Side-chain substitutions in a minibinder directed at XisI

The surface covered by the binder on XisI, a protein from the Terrabacteria group, consisted largely of loops, bordered by short stretches of strand and helix. It presented aromatic rings, charged side chains and exposed backbone, against which the 92-residue minibinder laid its first, third and fourth helices. All structures were computed rather than measured, so every effect on binding is a prediction.

Target sequence: MERINYSELIQKILKGHLANDLNDTEVQLICDPKEHHYLIINLGWKEAEYQRVYGCIIHIDIKDNKIWIQRDFTEVGIANELLAAGVPKQDIVLGFQAPYKRKFTEFAVG

Starting binder sequence: SEMIRRFRRRLLRVLRRIERGEGEEEPSEELVEQTEELVKGLNEDEIEQAMGLLQLYTVTGDLEKLRPLAEDYPVLQRLYDIMMRAKEIGEQ

The predicted pose of the binder on its target:
Amino acid sequence: MERINYSELIQKILKGHLANDLNDTEVQLICDPKEHHYLIINLGWKEAEYQRVYGCIIHIDIKDNKIWIQRDFTEVGIANELLAAGVPKQDIVLGFQAPYKRKFTEFAVG
Amino acid sequence: SEMIRRFRRRLLRVLRRIERGEGEEEPSEELVEQTEELVKGLNEDEIEQAMGLLQLYTVTGDLEKLRPLAEDYPVLQRLYDIMMRAKEIGEQ
């Protein structure tokens, strides 16, 4: 039985999301594998409107051996990528949902 | 903002899937107009909550599971209504 290294998996998934932006803005991967915080940030300026772009697209934590999805503005869905990689539903927490709402999913509540 | 643009794009793709299933056609103009109406004036908190509901649909595929999650927040109820409308149109 092969154990999944969640930190390595998350970093691999997030690296795949670095190539998705073709605009004047930048996408940055920020990893803290010591404290287990993994983020994708989009930032820059939209030329036509002189508008500041700054926002977190993906935020994942590892906490108590579970993967917490704190924010997910991807089209595919981080939970789906984790499931496809073999992460059990009970190791995934939809952190973007209020705790009382998590019971309406098949994912872990905490 | 970029979050609004991502939410709008994601919603339209979800609506297309609900209304038309497979294919590359855009959703009906009614749904596009309802989407544009929804995104007008949303603040960042509202966009985050609305995107959360969409991501939950992405992983469950079940509109009935979304109903209780939408009841307590007006933007989620409007989003849910648009998604149910897409299902209704697709069944015609």
């Amino acid at each position: 039985m092969e154990r999944i290294n969640y930190s390595e998996l998350i970093q691999k998934i997030l690296k795949g999301h670095l190539a998705n932006d073709l605009n004047d803005t930048e996408v940055q991967l920020i990893c803290d594998p010591k404290e287990h915080h993994y983020l994708i940030i989009n930032l820059g300026w939209k030329e036509a409107e002189y508008q500041r772009v700054y926002g977190c697209i993906i935020h994942i934590d590892i906490k108590d051996n579970k993967i917490w999805i704190q924010r997910d503005f991807t089209e595919v869905g981080i939970a789906n990528e984790l499931l496809a990689a073999g992460v059990p539903k009970q190791d995934i927490v939809l952190g973007f949902q209020a705790p009382y709402k998590r019971k309406f999913t098949e994912f872990a509540v905490g | 903002s970029e979050m609004i643009r991502r939410f709008r794009r994601r919603l339209l793709r979800v609506l297309r899937r609900i209304e038309r299933g497979e294919g590359e056609e855009e959703p009906s103009e009614e749904l596009v107009e309802q989407t544009e109406e929804l995104v007008k004036g949303l603040n960042e908190d509202e966009i985050e909550q609305a995107m959360g509901l969409l991501q939950l649909y992405t992983v469950t595929g079940d509109l009935e599971k979304l109903r209780p999650l939408a009841e307590d927040y007006p933007v989620l109820q409007r989003l849910y209504d648009i998604m149910m409308r897409a299902k209704e149109i697709g069944e015609q």

Each variant was compared with the parent sequence, meaning the best design up to that point. The first trial made Arg13→His in the binder's first helix, where the arginine formed a salt bridge with target Glu75. Relative to the parent sequence, the predicted interaction was neither stronger nor weaker, and the substitution was not kept. His13 made no lasting contact, which suggested that this bridge was dispensable, perhaps because binder Arg9 also paired with Glu75.

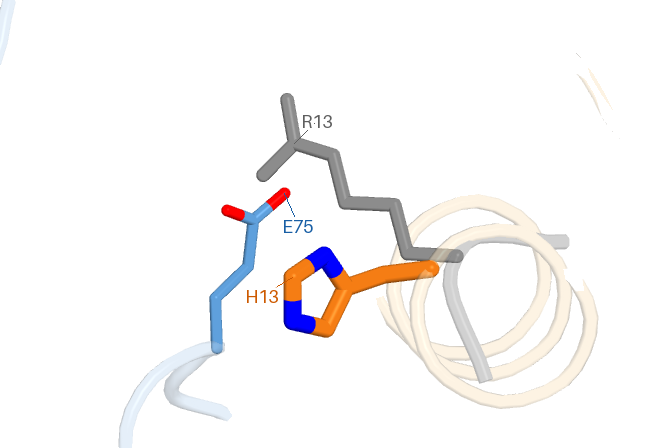
Arg13→His beside target Glu75, with the old side chain in gray, the new one in orange and the target residue in blue. Only one of the repeated predictions is pictured each time, with dashes for its possible hydrogen bonds; the description keeps to bonds found in a majority of the models.

The second trial made Gln55→Asp in the third helix. The glutamine hydrogen-bonded to the backbone of target Asp72 and Thr74 and rested against Asp72 and Phe96. With aspartate in place, the binder was predicted to bind worse, and Gln55 stayed. The variant could not be placed reliably on the target. A shorter side chain would probably miss those backbone groups while bringing negative charge close to target Asp72.

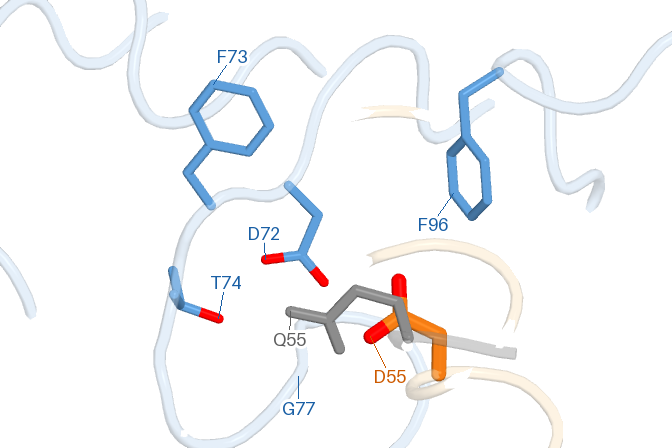
Gln55→Asp with target Asp72, Phe73, Thr74, Gly77 and Phe96.

Arg9→Leu, in the first helix, replaced another salt-bridge partner of target Glu75. When it was applied, computed binding stayed about level, and the parent sequence was retained. Leu9 only grazed Glu75. As at position 13, a neighbouring arginine may have made up for the missing charge.

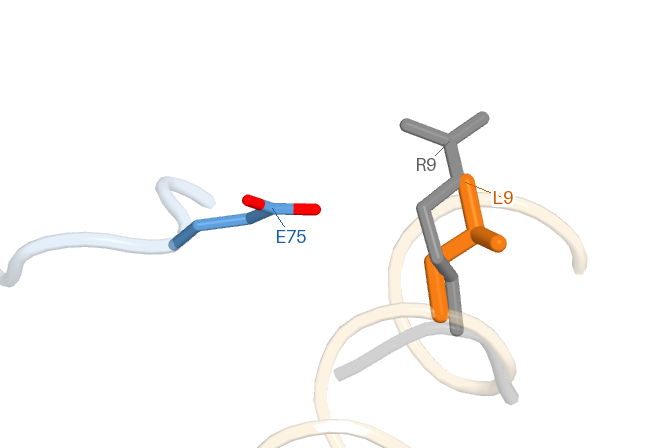
Arg9→Leu beside target Glu75.

The fourth trial introduced Thr58→Glu in the third helix, where threonine lightly brushed target Val76 and Asn80. The substitution strengthened the predicted interaction and entered the parent sequence. Glu58 had no steady partner, but nearby contacts rearranged. Binder Arg10 exchanged its hydrogen bond to the backbone of target Glu75 for a backbone hydrogen bond and a salt bridge with target Asp72. Binder Gln55 left the backbone of target Asp72 and Thr74 to bond with Gln97. The benefit may therefore have been indirect.

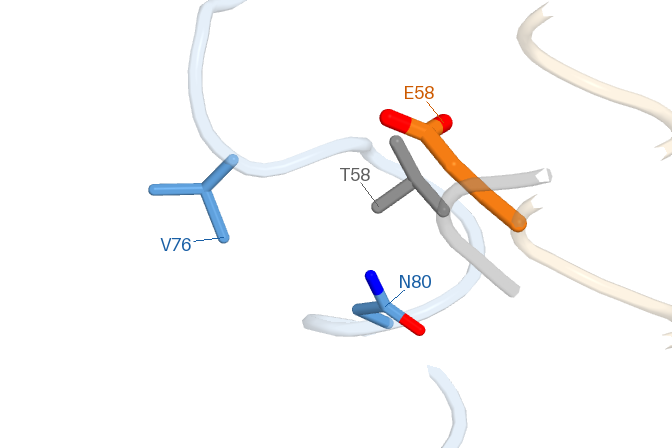
Thr58→Glu with target Val76 and Asn80.

The fifth trial combined Val59→Gln in the third helix with Asp72→Gln in a binder loop. The valine lay against target Thr105 and Phe107, whereas the binder's Asp72 had no regular contact. With both in place, the binder was expected to bind far worse, and neither was kept. No dependable binding arrangement emerged. A polar amide may have suited the surface at Phe107 poorly, although the two effects could not be separated.

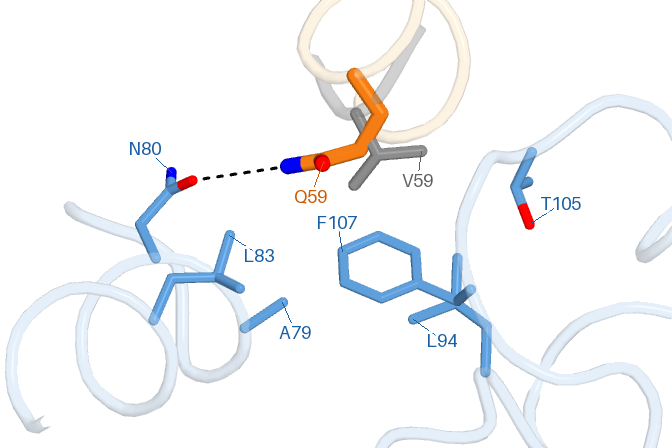
Val59→Gln with target Ala79, Asn80, Leu83, Leu94, Thr105 and Phe107.

Gly52→His added a side chain to a third-helix position whose backbone hydrogen-bonded to target Gln97. Modelled binding went down, and glycine was retained. His52 preserved that bond and leaned on target Phe96. However, binder Gln55 switched its hydrogen bond from target Gln97 to the Asp72 backbone, and binder Arg10 and Glu48 lost their packing against target Glu75 and Arg71, respectively. Making room for the ring apparently cost more than its own contact returned.

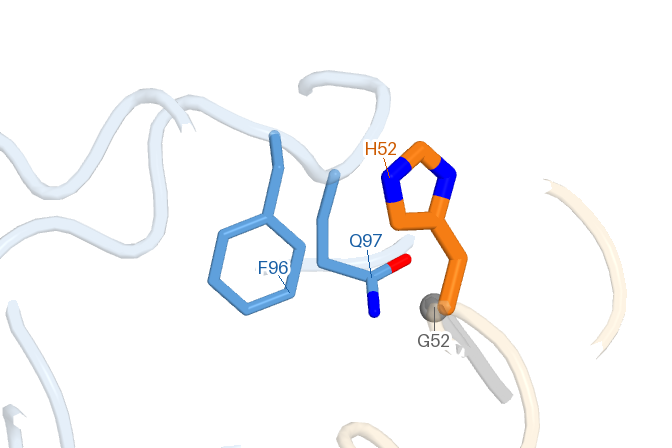
Gly52→His with target Phe96 and Gln97.

The seventh trial paired Arg6→Phe in the first helix with Thr60→Val in the third. Arg6 touched target Ile57 and Phe73 and hydrogen-bonded to the Phe73 backbone, while Thr60 touched target Thr105. Relative to the parent sequence, the pair weakened the predicted interaction and was set aside. Phe6 kept the packing but could not supply the hydrogen bond, and Val60 met target Phe104 instead. Binder Glu48 also lost its packing against target Arg71, and binder Gln55 its bond to Gln97. The missing polar contacts offered a plausible reason, but neither substitution could be singled out.

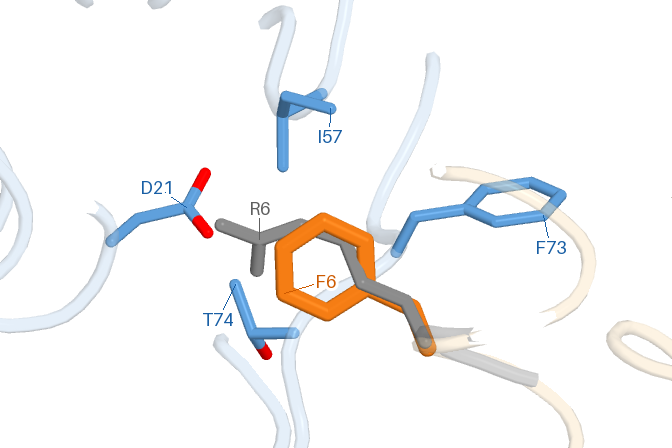
Arg6→Phe with target Asp21, Ile57, Phe73 and Thr74.

Leu56→Lys changed a third-helix residue that sat against target Gln97 and Lys101. With lysine in place, the binder was predicted to bind far worse, and the parent sequence stood. The variant's position on the target was uncertain, but repulsion between the new positive charge and target Lys101 was a reasonable explanation.

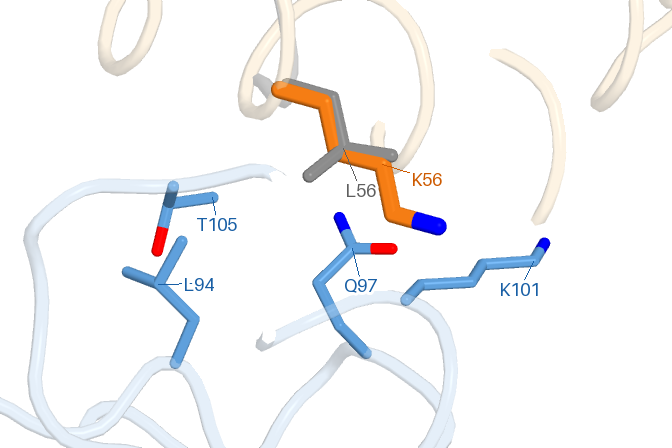
Leu56→Lys, laid onto the parent's pose, with target Leu94, Gln97, Lys101 and Thr105.

The ninth trial made Leu56→Ala, replacing the same leucine beside target Gln97 and Lys101. Computed binding rose sharply, and this variant became the parent sequence. The binder shifted on the target, bringing Ala56 against Thr105. Binder Glu44 gained a salt bridge with target Arg71, and binder Arg13 a hydrogen bond to the backbone of Glu75. Binder Arg6 moved from target Phe73 to Glu75, while binder Arg10 released the backbone of target Asp72. The branched, nonpolar leucine may have held the helix out of a more favorable seating on this polar patch.

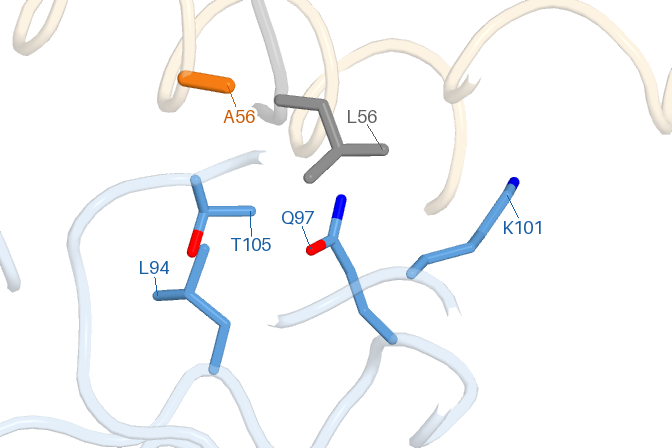
Leu56→Ala with target Leu94, Gln97, Lys101 and Thr105.

Tyr73→Asp altered a binder loop residue with no persistent target contact. The predicted interaction was about as strong as that of the parent sequence, which was left unchanged. The aspartate likewise found no partner, so the position was probably too remote for its size or charge to matter.

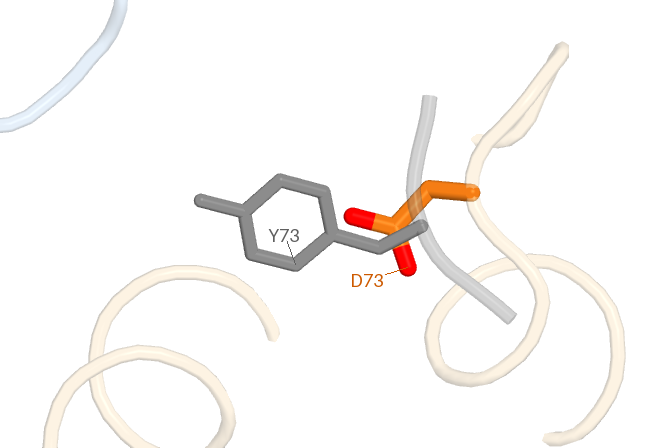
Tyr73→Asp in the binder, with no target residue close enough to be drawn.

The eleventh trial made Glu48→Phe in the third helix. The glutamate formed a salt bridge with target Arg71 and lay against Phe73 and Phe96. With phenylalanine in place, the binder was expected to bind far worse, and the substitution was dropped. Phe48 touched target Arg71 and Phe73 but had neither the bridge nor the Phe96 contact. Binder Gln49 also lost its hydrogen bond to the Phe96 backbone, and binder Arg6 its packing against target Glu75. Despite its aromatic neighbours, the site seemed to prefer a flexible polar side chain to a rigid ring.

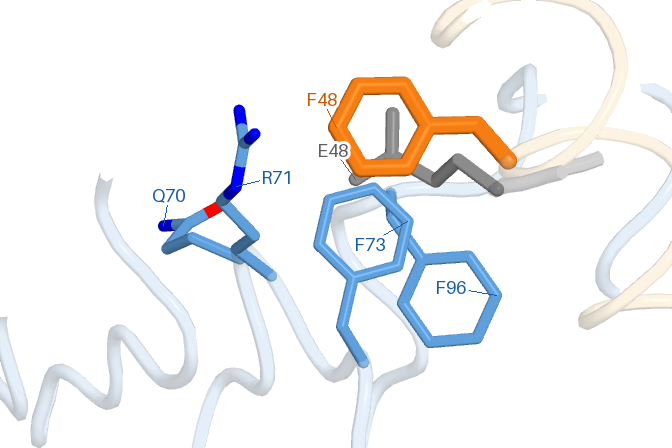
Glu48→Phe with target Gln70, Arg71, Phe73 and Phe96.

Val59→Leu lengthened the third-helix side chain that now rested on target Lys89 and Phe107. When it was applied, modelled binding fell steeply, so valine remained. Leu59 kept both contacts and reached target Glu106, but binder Ala56 came away from target Thr105, and binder Arg6 from Glu75. The larger side chain may have propped the helix off the surface, even though the exchange was chemically conservative.

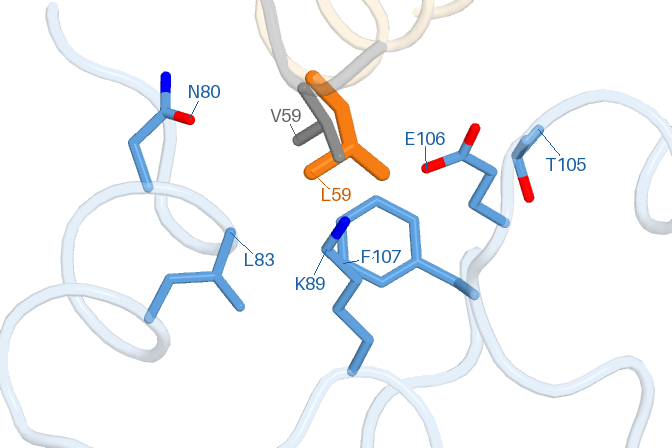
Val59→Leu with target Asn80, Leu83, Lys89, Thr105, Glu106 and Phe107.

The thirteenth trial introduced Gln55→Arg. In the current parent, this glutamine lay against target Ala79, Leu94 and Phe107 and hydrogen-bonded to Asn80. The substitution made the predicted interaction far weaker and was not carried forward. No reliable bound structure was obtained, possibly because a long, charged side chain was difficult to bury among mostly nonpolar neighbours.

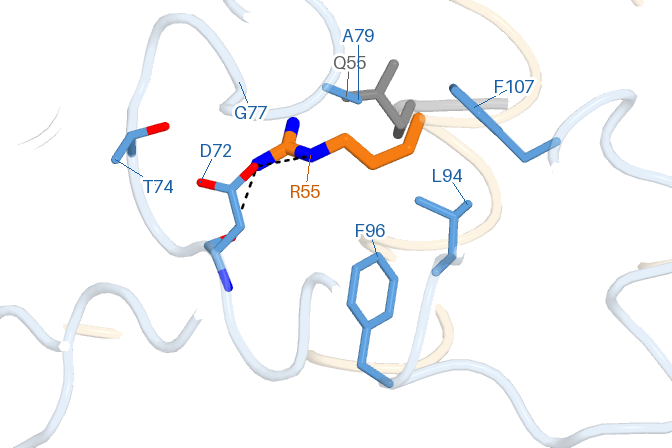
Gln55→Arg with target Asp72, Thr74, Gly77, Ala79, Leu94, Phe96 and Phe107.

The next trial combined Arg13→Met with Gln55→Tyr. Arg13 held target Glu75 through a salt bridge and a hydrogen bond to its backbone, and Gln55 still contacted target Ala79, Asn80, Leu94 and Phe107. With the pair in place, the binder was predicted to bind far worse, and both were discarded. Met13 scarcely reached Glu75. Tyr55 hydrogen-bonded to target Asp72 and the backbone of Ile78 and Ala79, and touched Asp72, Gly77, Ala79, Leu94 and Phe96. These contacts apparently did not offset those lost at Glu75, Asn80 and Phe107, although each substitution's share remained unknown.

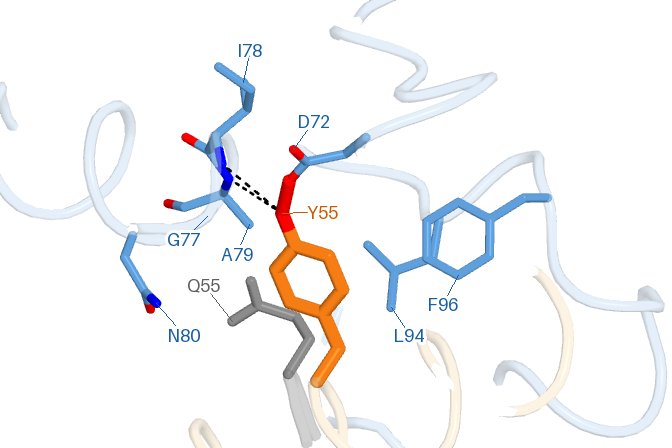
Gln55→Tyr with target Asp72, Gly77, Ile78, Ala79, Asn80, Leu94 and Phe96.

Leu69→Ile lay in the fourth helix, where leucine rested against target Lys101 and Phe104 and its backbone hydrogen-bonded to Lys101. Computed binding stayed essentially flat, and leucine was kept. Ile69 reproduced these contacts, which suggested that this part of the surface accepted either branching pattern.

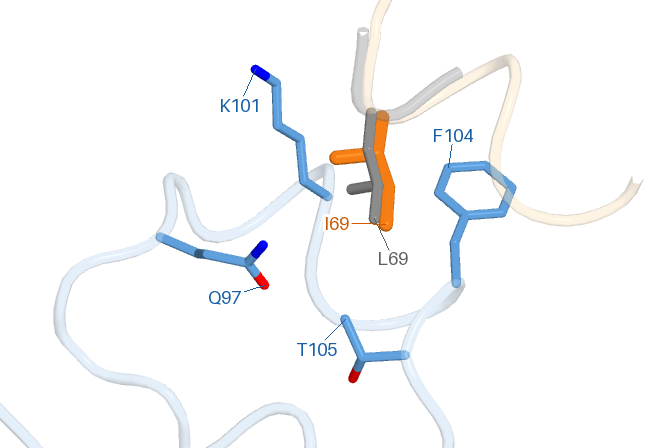
Leu69→Ile with target Gln97, Lys101, Phe104 and Thr105.

The sixteenth trial combined Glu48→Gln and Ala56→Gln in the third helix. Glu48 paired with target Arg71 and touched Phe73 and Phe96, while Ala56 touched target Thr105. Relative to the parent sequence, the predicted interaction was stronger, and both substitutions were adopted. Gln48 lay against target Arg71, Asp72, Phe73 and Phe96 and hydrogen-bonded to the Asp72 backbone. Gln56 kept the Thr105 contact and bonded to the backbone of target Phe104 and Glu106. Binder Val59 moved from target Lys89 to Glu106, binder Leu69 reached Thr105, and the backbone of binder Glu71 bonded to target Lys101, while binder Gln55 lost touch with Leu94. Neutral amides probably suited the target's exposed backbone, but the gain could not be assigned to either substitution alone.

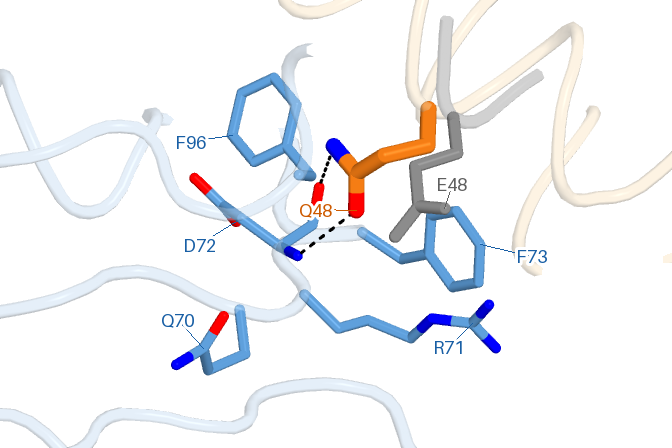
Glu48→Gln with target Gln70, Arg71, Asp72, Phe73 and Phe96.

This last variant was the best of the series. It differed from the start by Glu48→Gln, Leu56→Gln and Thr58→Glu, had a confidently modelled interface, and was predicted to bind far better than the starting design.

Final binder sequence: SEMIRRFRRRLLRVLRRIERGEGEEEPSEELVEQTEELVKGLNEDEIQQAMGLLQQYEVTGDLEKLRPLAEDYPVLQRLYDIMMRAKEIGEQ

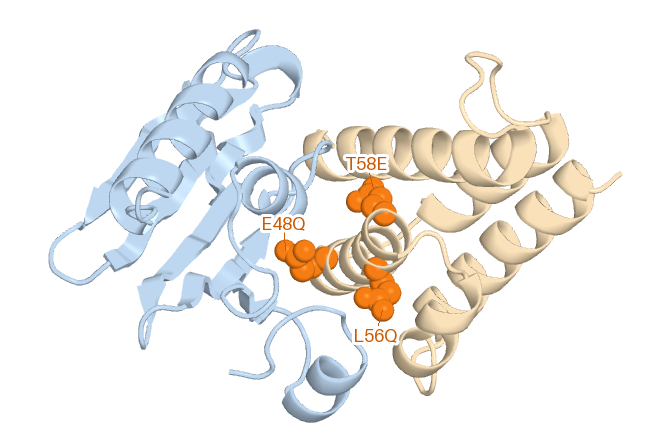
The final complex, with the target in pale blue, the binder in pale orange and the side chains that differ from the start as orange spheres.

Overall, the predictions favored an interface built around the binder's third helix. Its Ile47 and Met51 covered target Phe73, Glu44 paired with target Arg71, and Gln55 and Glu58 hydrogen-bonded to target Asn80 in the final model. Glutamines at binder positions 48, 49 and 56 engaged the target's loop backbone, while glycine at 52 and a compact valine at 59 appeared to allow a close approach. On either side, the first helix offered arginines to target Glu75, of which Arg9 or Arg13 could be replaced singly in the starting design, and the fourth helix offered leucine or isoleucine at 69 to target Phe104. The predictions disfavored rings at binder positions 48 and 52, a charge of either sign at 55, lysine or leucine at 56, and added bulk at 59. They rewarded side chains that fitted the surface with the whole helix well seated, more than those that merely made additional contacts.